# A minibinder against a DUF86 domain-containing protein

Target, a DUF86 domain-containing protein: MDEKEKIALKIRSMKKYVDFLRKYKSISRKRLEDDYELKSAIERNFQLAIEAALDVGEIIISAKNFEKPEDYRSVILTLGRHNVIPPDFAERFARAAGFRNILVHMYDEVDIDKLYEYLQDNLPDFDEYARHIARYLEG

Starting binder: SEEELKELKSKIGALFIINEILFYLLDDIVQEEEDYQRVKKKIEKLQKKAKKLKKNPDAEKEKKVFAEAREVLEELLEFREASQ

Predicted starting complex, target first:
Amino acid sequence: MDEKEKIALKIRSMKKYVDFLRKYKSISRKRLEDDYELKSAIERNFQLAIEAALDVGEIIISAKNFEKPEDYRSVILTLGRHNVIPPDFAERFARAAGFRNILVHMYDEVDIDKLYEYLQDNLPDFDEYARHIARYLEG
Amino acid sequence: SEEELKELKSKIGALFIINEILFYLLDDIVQEEEDYQRVKKKIEKLQKKAKKLKKNPDAEKEKKVFAEAREVLEELLEFREASQ
Repeated sequence: MDEKEKIALKIRSMKKYVDFLRKYKSISRKRLEDDYELKSAIERNFQLAIEAALDVGEIIISAKNFEKPEDYRSVILTLGRHNVIPPDFAERFARAAGFRNILVHMYDEVDIDKLYEYLQDNLPDFDEYARHIARYLEG
Repeated sequence: SEEELKELKSKIGALFIINEILFYLLDDIVQEEEDYQRVKKKIEKLQKKAKKLKKNPDAEKEKKVFAEAREVLEELLEFREASQ
């Protein structure tokens, strides 16, 4: 599978995960806290959406021979340094990589307030990321 | 030349990525059914043109298809601005 086909599939995957999350943007904090199955599904879909975004970034970095990132946060920041995405957006979106680490490594102790905040406020960041990637590929 | 063909094929590959992003933005931004179907048809036509270009690369056709994709992207962004 060529490099560009991989990116296209990752964008499609990211959309799938974000679409799932968007269905629940109006959920109450209490329901998110009390419904373990739904909370787990929301956490998993956030993790997968962030990972798809990072995968797109890594493929671009490799294809353009940009400096190799040391970690996931550096993936997004490197895109900012090379103006694939605006640097100020890169700083904001790089926090998603930190949240992904919390989701993966905190086991059963994900901060419900952080999860709720991201669900309420941060889904548009994936749209903005996709938009900047499109404009970059446009030339 | 081989270099020019390689570059053209790379640009054509980018059209497929842009097309997936256009579908993404369509679903997120456009709420009214008539507008949604109208823009969806434009994106589907672009997808067909990109597939034809992959089979038969042509630099002038690629530039035209890319310009069409840019127009659709700008139209989607106007929907977002109008809804704010």

All structures and changes in binding described here were predicted by computation, and none was measured experimentally.

## The middle of the first helix

The first step, I17W, weakened predicted binding relative to the starting design, which served as the parent. The binder's Ile17 had rested against Lys4, Ile7, Ala8 and Leu137 of the target, whereas the tryptophan variant could not be placed reliably. The indole ring was probably too large for this space.

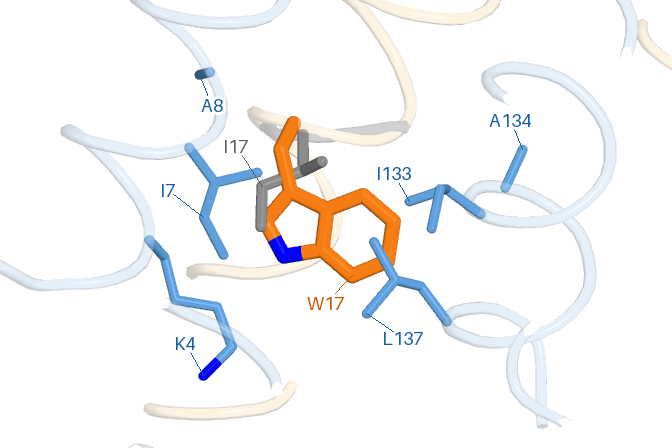
I17W laid onto the parent's pose, with the old side chain in gray, the new one in orange, and target residues including Lys4, Ile7, Ala8 and Leu137 in blue. Here and below, any dashes link polar atoms that lie close in one sampled model; the text counts only contacts that most of the models share.

The double substitution I21Y+Y24V was also predicted to bind more weakly. In the parent, Ile21 sat among the target's Ile11, Ala130, Ile133 and Ala134, while Tyr24 lay against target Met14, Lys15 and Phe126 and hydrogen-bonded to Asp127. No dependable complex emerged for the variant. Crowding at position 21 or the loss of the ring and hydroxyl at 24 could have been responsible.

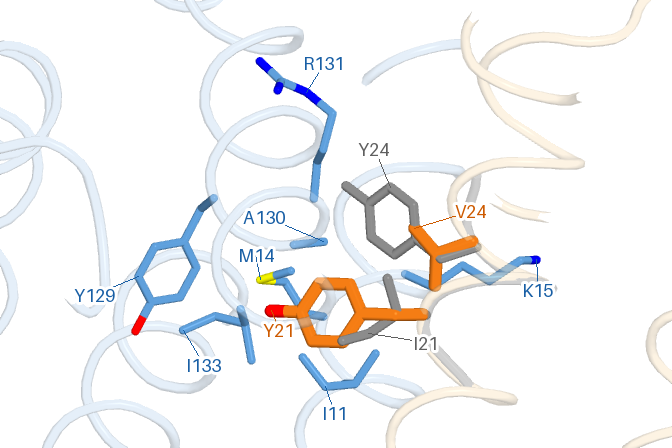
I21Y+Y24V superimposed on the parent's pose, with target residues including Ile11, Met14, Lys15, Ala130 and Ile133.

With I17A, the design was predicted to bind much more tightly, and it became the parent. Alanine kept the contacts with target Ile7 and Ala8 and gave up those with Lys4 and Leu137, while the binder's Phe16 and Lys54 gained packing against target Glu5. A methyl group may have let the helix settle more comfortably than either larger side chain allowed.

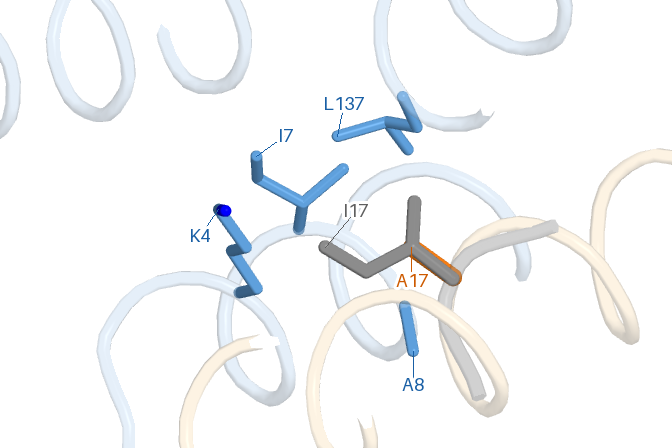
I17A beside the target's Lys4, Ile7, Ala8 and Leu137.

## The face of the third helix

F66H left predicted binding about the same and was not kept. The binder's Phe66 had leaned on target Glu138, and histidine only grazed that residue and Leu137. The phenyl ring's contact with this acidic side chain apparently contributed little.

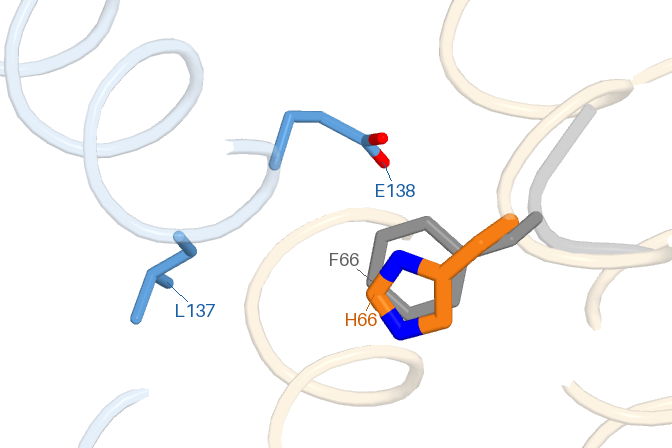
F66H near the target's Leu137 and Glu138.

L77F likewise made no appreciable difference to modelled binding, so leucine stayed. The binder's Leu77 touched target Arg131, and phenylalanine reached Arg135 as well. Aromatic rings can pair favorably with arginine, but the wider contact brought no evident benefit here.

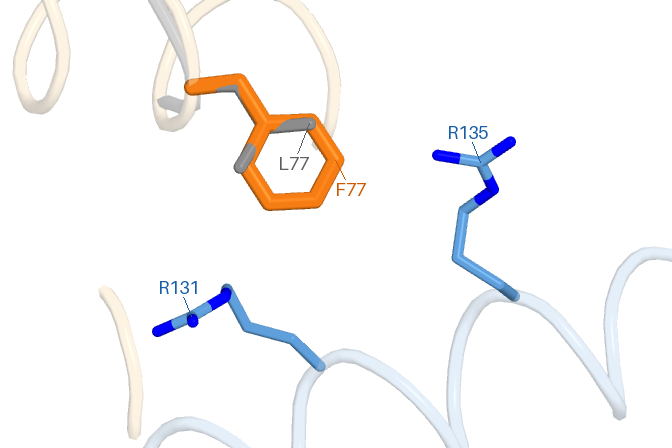
L77F with the target's Arg131 and Arg135.

## The first helix and the polar rim

A17G greatly weakened predicted binding, and the parent kept Ala17. Its methyl group had met target Ile7 and Ala8, and without it the binder had no well-defined position. Glycine removes side-chain packing and tends to destabilize helices, either of which could explain why shrinking this residue helped only as far as alanine.

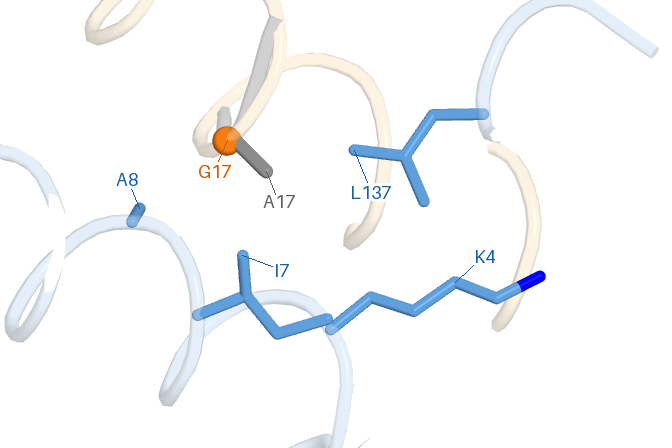
A17G laid onto the parent's pose, among target Lys4, Ile7, Ala8 and Leu137.

The pair D28Q+F66M was predicted to bind much more tightly and was carried forward. The binder's Asp28 had formed a salt bridge with target Arg22 but lay close to the like charge of target Asp127. Neutral Gln28 touched both and hydrogen-bonded to Arg22. On the third helix, Met66 preserved the contact with target Glu138. The binder's Tyr24 also gained packing against target Ala130, and its Arg70 a hydrogen bond to the backbone of Glu138. Relief of charge repulsion is a plausible explanation, although neither substitution was tested alone.

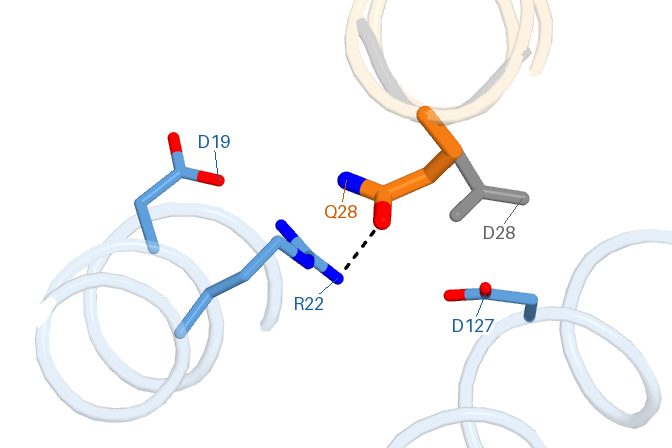
D28Q with the target's Asp19, Arg22 and Asp127.

For I18A+D27W, the prediction was much weaker binding, and the parent stood. Its Ile18 had lain against target Leu137 and Glu138, and its Asp27 had formed a salt bridge with target Lys15, close to target Asp19. The variant gave no trustworthy binding arrangement. Lost nonpolar packing, a lost charge pair and the bulk of tryptophan were all possible causes.

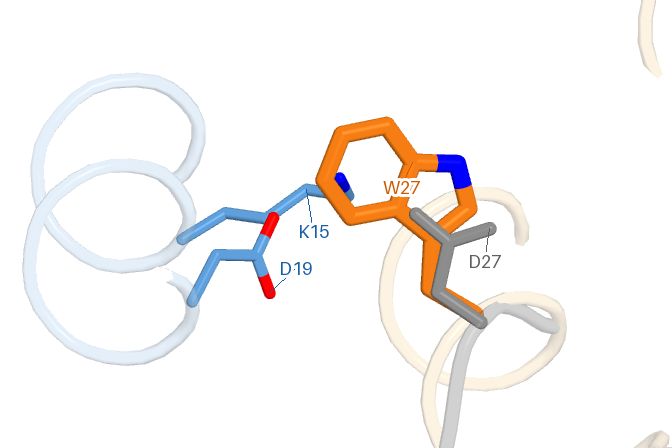
D27W superimposed on the parent's pose, beside target Lys15 and Asp19.

Predicted binding was essentially unchanged by F23K, which was not retained. Both phenylalanine and lysine at binder position 23 made only glancing contact with target Lys15. The position seemed too peripheral for even this sharp change in chemistry to matter.

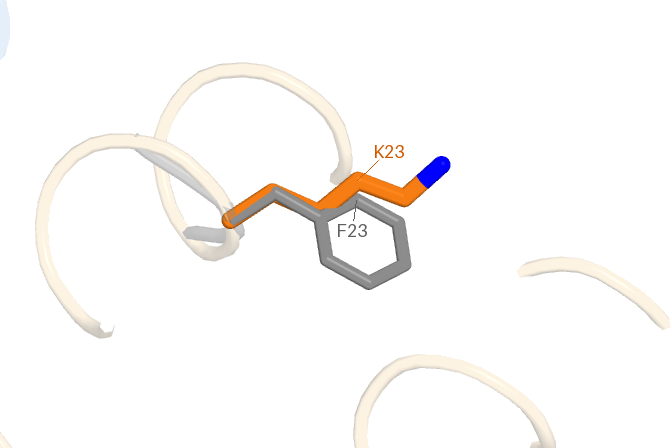
F23K, with no target residue close enough to be drawn.

## Opposite the target's Arg131 and Arg135

The L77M variant was predicted to bind about as tightly as the parent and was set aside. Methionine lay against target Arg131 as leucine had, and the binder's Leu25 picked up a contact with the same arginine. As with phenylalanine, exchanging one nonpolar side chain for another achieved little.

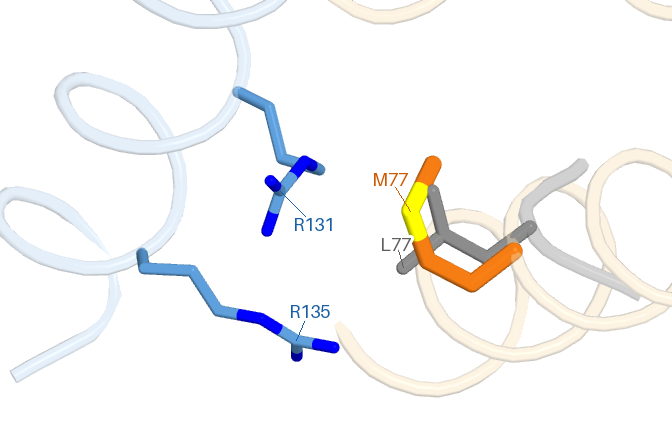
L77M near the target's Arg131 and Arg135.

L77E tightened predicted binding and gave the next parent. Unlike leucine, which packed against target Arg131, Glu77 only brushed Arg131 and Arg135. New contacts appeared elsewhere: binder Leu25 met target Arg131, binder Leu73 met target Ala134, and binder Arg70 formed a salt bridge with target Glu138. A negative charge near two arginines may have been favorable even without close pairing, since electrostatic attraction reaches farther than packing does.

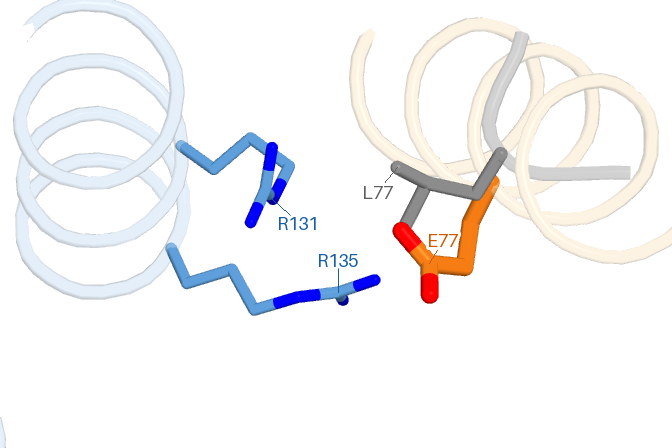
L77E with the target's Arg131 and Arg135.

## Charged contacts along the first and third helices

E20R+D27E was predicted to bind much more weakly and was dropped. The binder's Glu20 had packed against target Ala8, Ile11 and Arg12, forming a salt bridge with the last. Arg20 kept the packing but set a positive charge beside Arg12. Farther along the first helix, Glu27 touched target Lys15 without the salt bridge that aspartate had made.

The binder also lost the contacts of Phe16 with target Glu5 and Ala17 with target Ile7, along with the hydrogen bond from Tyr24 to the backbone of target Asp127. A new salt bridge from binder Glu77 to target Arg131 did not compensate. Charge reversal offers a likely reason, but its effect could not be separated from that of D27E.

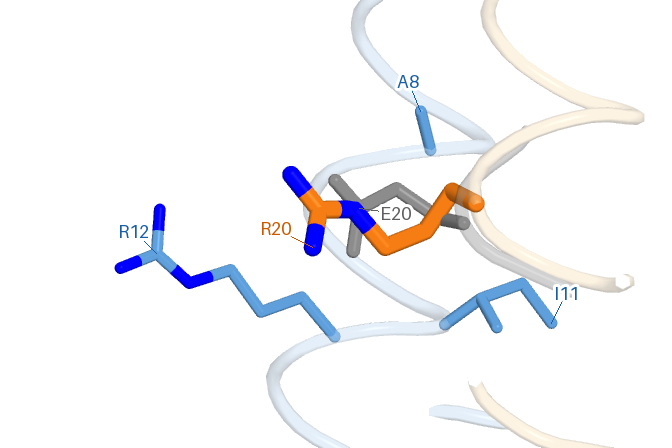
E20R beside the target's Ala8, Ile11 and Arg12.

On the third helix, L73F had little effect on predicted binding and was not adopted. The binder's Leu73 touched target Ala134 and Arg135, and phenylalanine extended that footprint to Arg131 and Glu138. Covering more of this largely charged surface with a nonpolar ring seemed to offer no advantage.

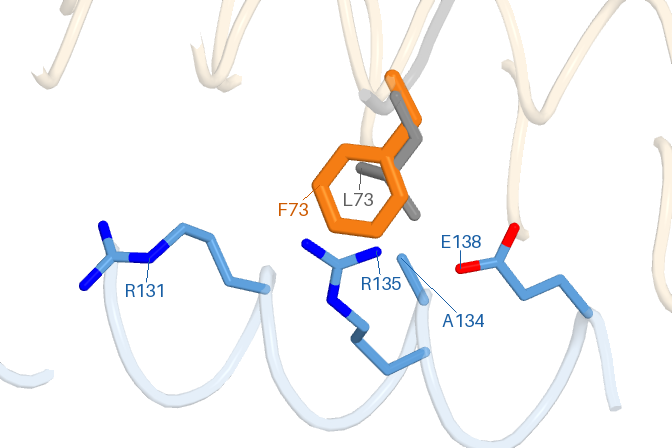
L73F among the target's Arg131, Ala134, Arg135 and Glu138.

After Q28K, modelled binding remained about level, and the parent kept glutamine. Lys28 exchanged the hydrogen bond to target Arg22 for a salt bridge with target Asp19, touching Arg22 and Asp127 but approaching the positive charges of target Lys15 and Arg22. Binder Ala17 lost contact with target Ala8, and binder Tyr24 lost both its packing against target Phe126 and its hydrogen bond to the Asp127 backbone. Gains and losses may have cancelled in this patch of mixed charge.

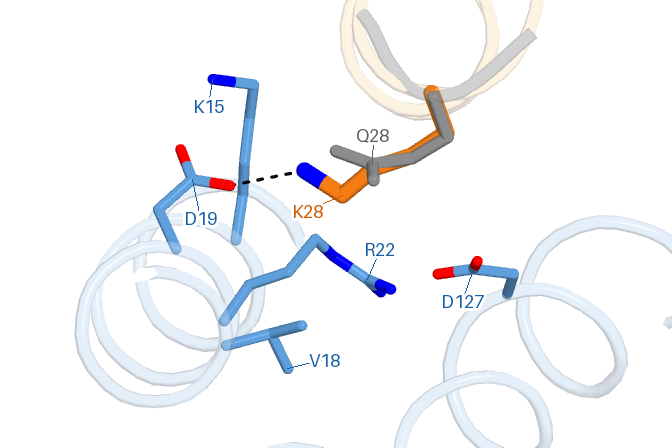
Q28K with the target's Lys15, Val18, Asp19, Arg22 and Asp127.

Combining L73W+R80Y weakened predicted binding, so neither was kept. The binder's Trp73 added target Arg131 to leucine's contacts with Ala134 and Arg135. Its Arg80 had touched Arg131 despite their like charges, whereas Tyr80 found no consistent partner. Binder Glu77 gained a salt bridge to Arg131, but binder Glu74 lost one to Arg135, and target Glu138 lost its packing with binder Met66 and its backbone hydrogen bond to binder Arg70. Together, the two rings may have disturbed the seating of the third helix.

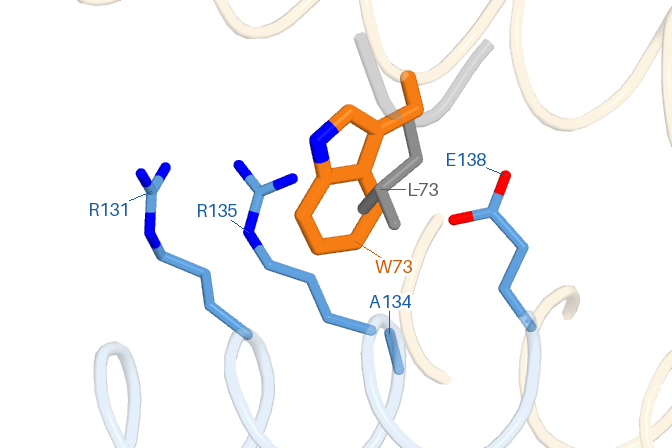
L73W near the target's Arg131, Ala134, Arg135 and Glu138.

R70K produced no clear change in predicted binding, leaving the parent in place. Lysine still touched target Glu138 but lacked arginine's salt bridge and backbone hydrogen bond to it. Meanwhile, binder Tyr24 reached target Val18, and binder Glu77 formed a salt bridge with target Arg131. Either these gains offset the losses or the polar links to Glu138 were worth little.

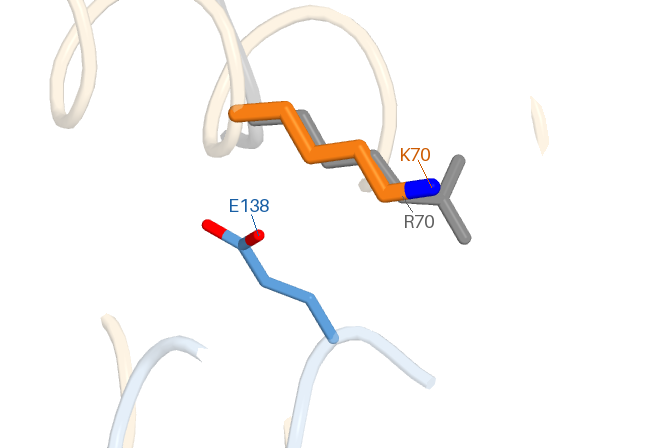
R70K beside the target's Glu138.

## The flanks of the first helix

With F16M, binding was expected to stay much the same, and the substitution was not taken forward. Both side chains at binder position 16 rested against target Glu5, suggesting that this contact did not require an aromatic ring.

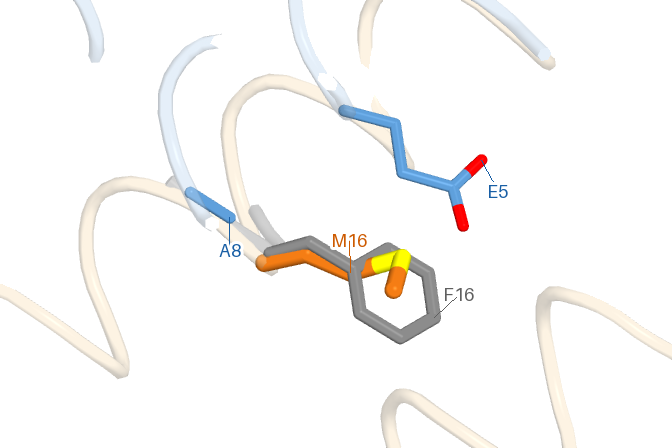
F16M near the target's Glu5 and Ala8.

The L25K variant was predicted to bind much more weakly and was discarded. The parent's Leu25 had packed against target Arg131, but with lysine there the complex could not be modelled with confidence. Replacing a nonpolar contact with a positive charge beside an arginine may have caused repulsion, though no reliable contacts were available to confirm this.

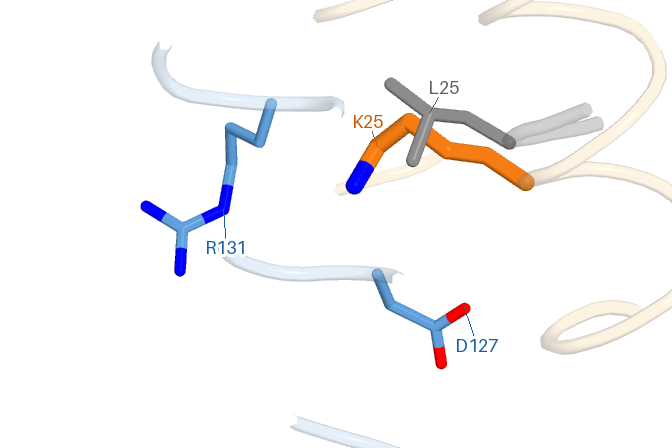
L25K laid onto the parent's pose, with target Asp127 and Arg131.

## The interface as a whole

The best design overall carried I17A+D28Q+F66M+L77E. Its interface was modelled with confidence, and it was predicted to bind much more tightly than the starting binder.

Final binder: SEEELKELKSKIGALFAINEILFYLLDQIVQEEEDYQRVKKKIEKLQKKAKKLKKNPDAEKEKKVMAEAREVLEELEEFREASQ

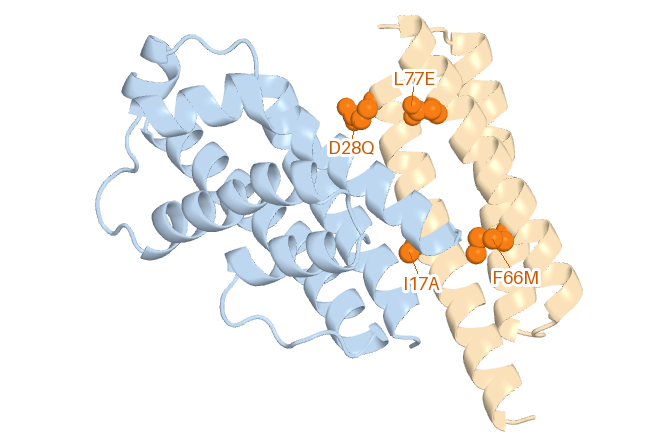
The whole final complex, with the target in pale blue, the binder in pale orange and the side chains that differ from the start as orange spheres.

The predictions favored a binder whose first helix carried a closely fitted, largely nonpolar core. Alanine suited position 17 better than glycine, isoleucine or tryptophan. Around it, Ile18 met target Leu137, Ile21 sat between target Ile11 and Ile133, Tyr24 combined packing with hydrogen bonds to target Asp127, and Leu25 lay against target Arg131. The binder's acidic Glu20 and Asp27 paired with target Arg12 and Lys15. Positions 18, 20, 21, 24 and 27 were changed only in pairs, so their individual requirements remain less certain.

At the rim, the predictions favored glutamate at binder position 77, near the target's arginines, and glutamine at 28 together with methionine at 66, although lysine served about equally at 28. Binder positions 16, 23, 66, 70 and 73 tolerated the single substitutions tried. The modelled results argued against bulk or glycine at 17, lysine at 25, and the paired changes that disrupted the first helix's packing and salt bridges or put large rings at both 73 and 80.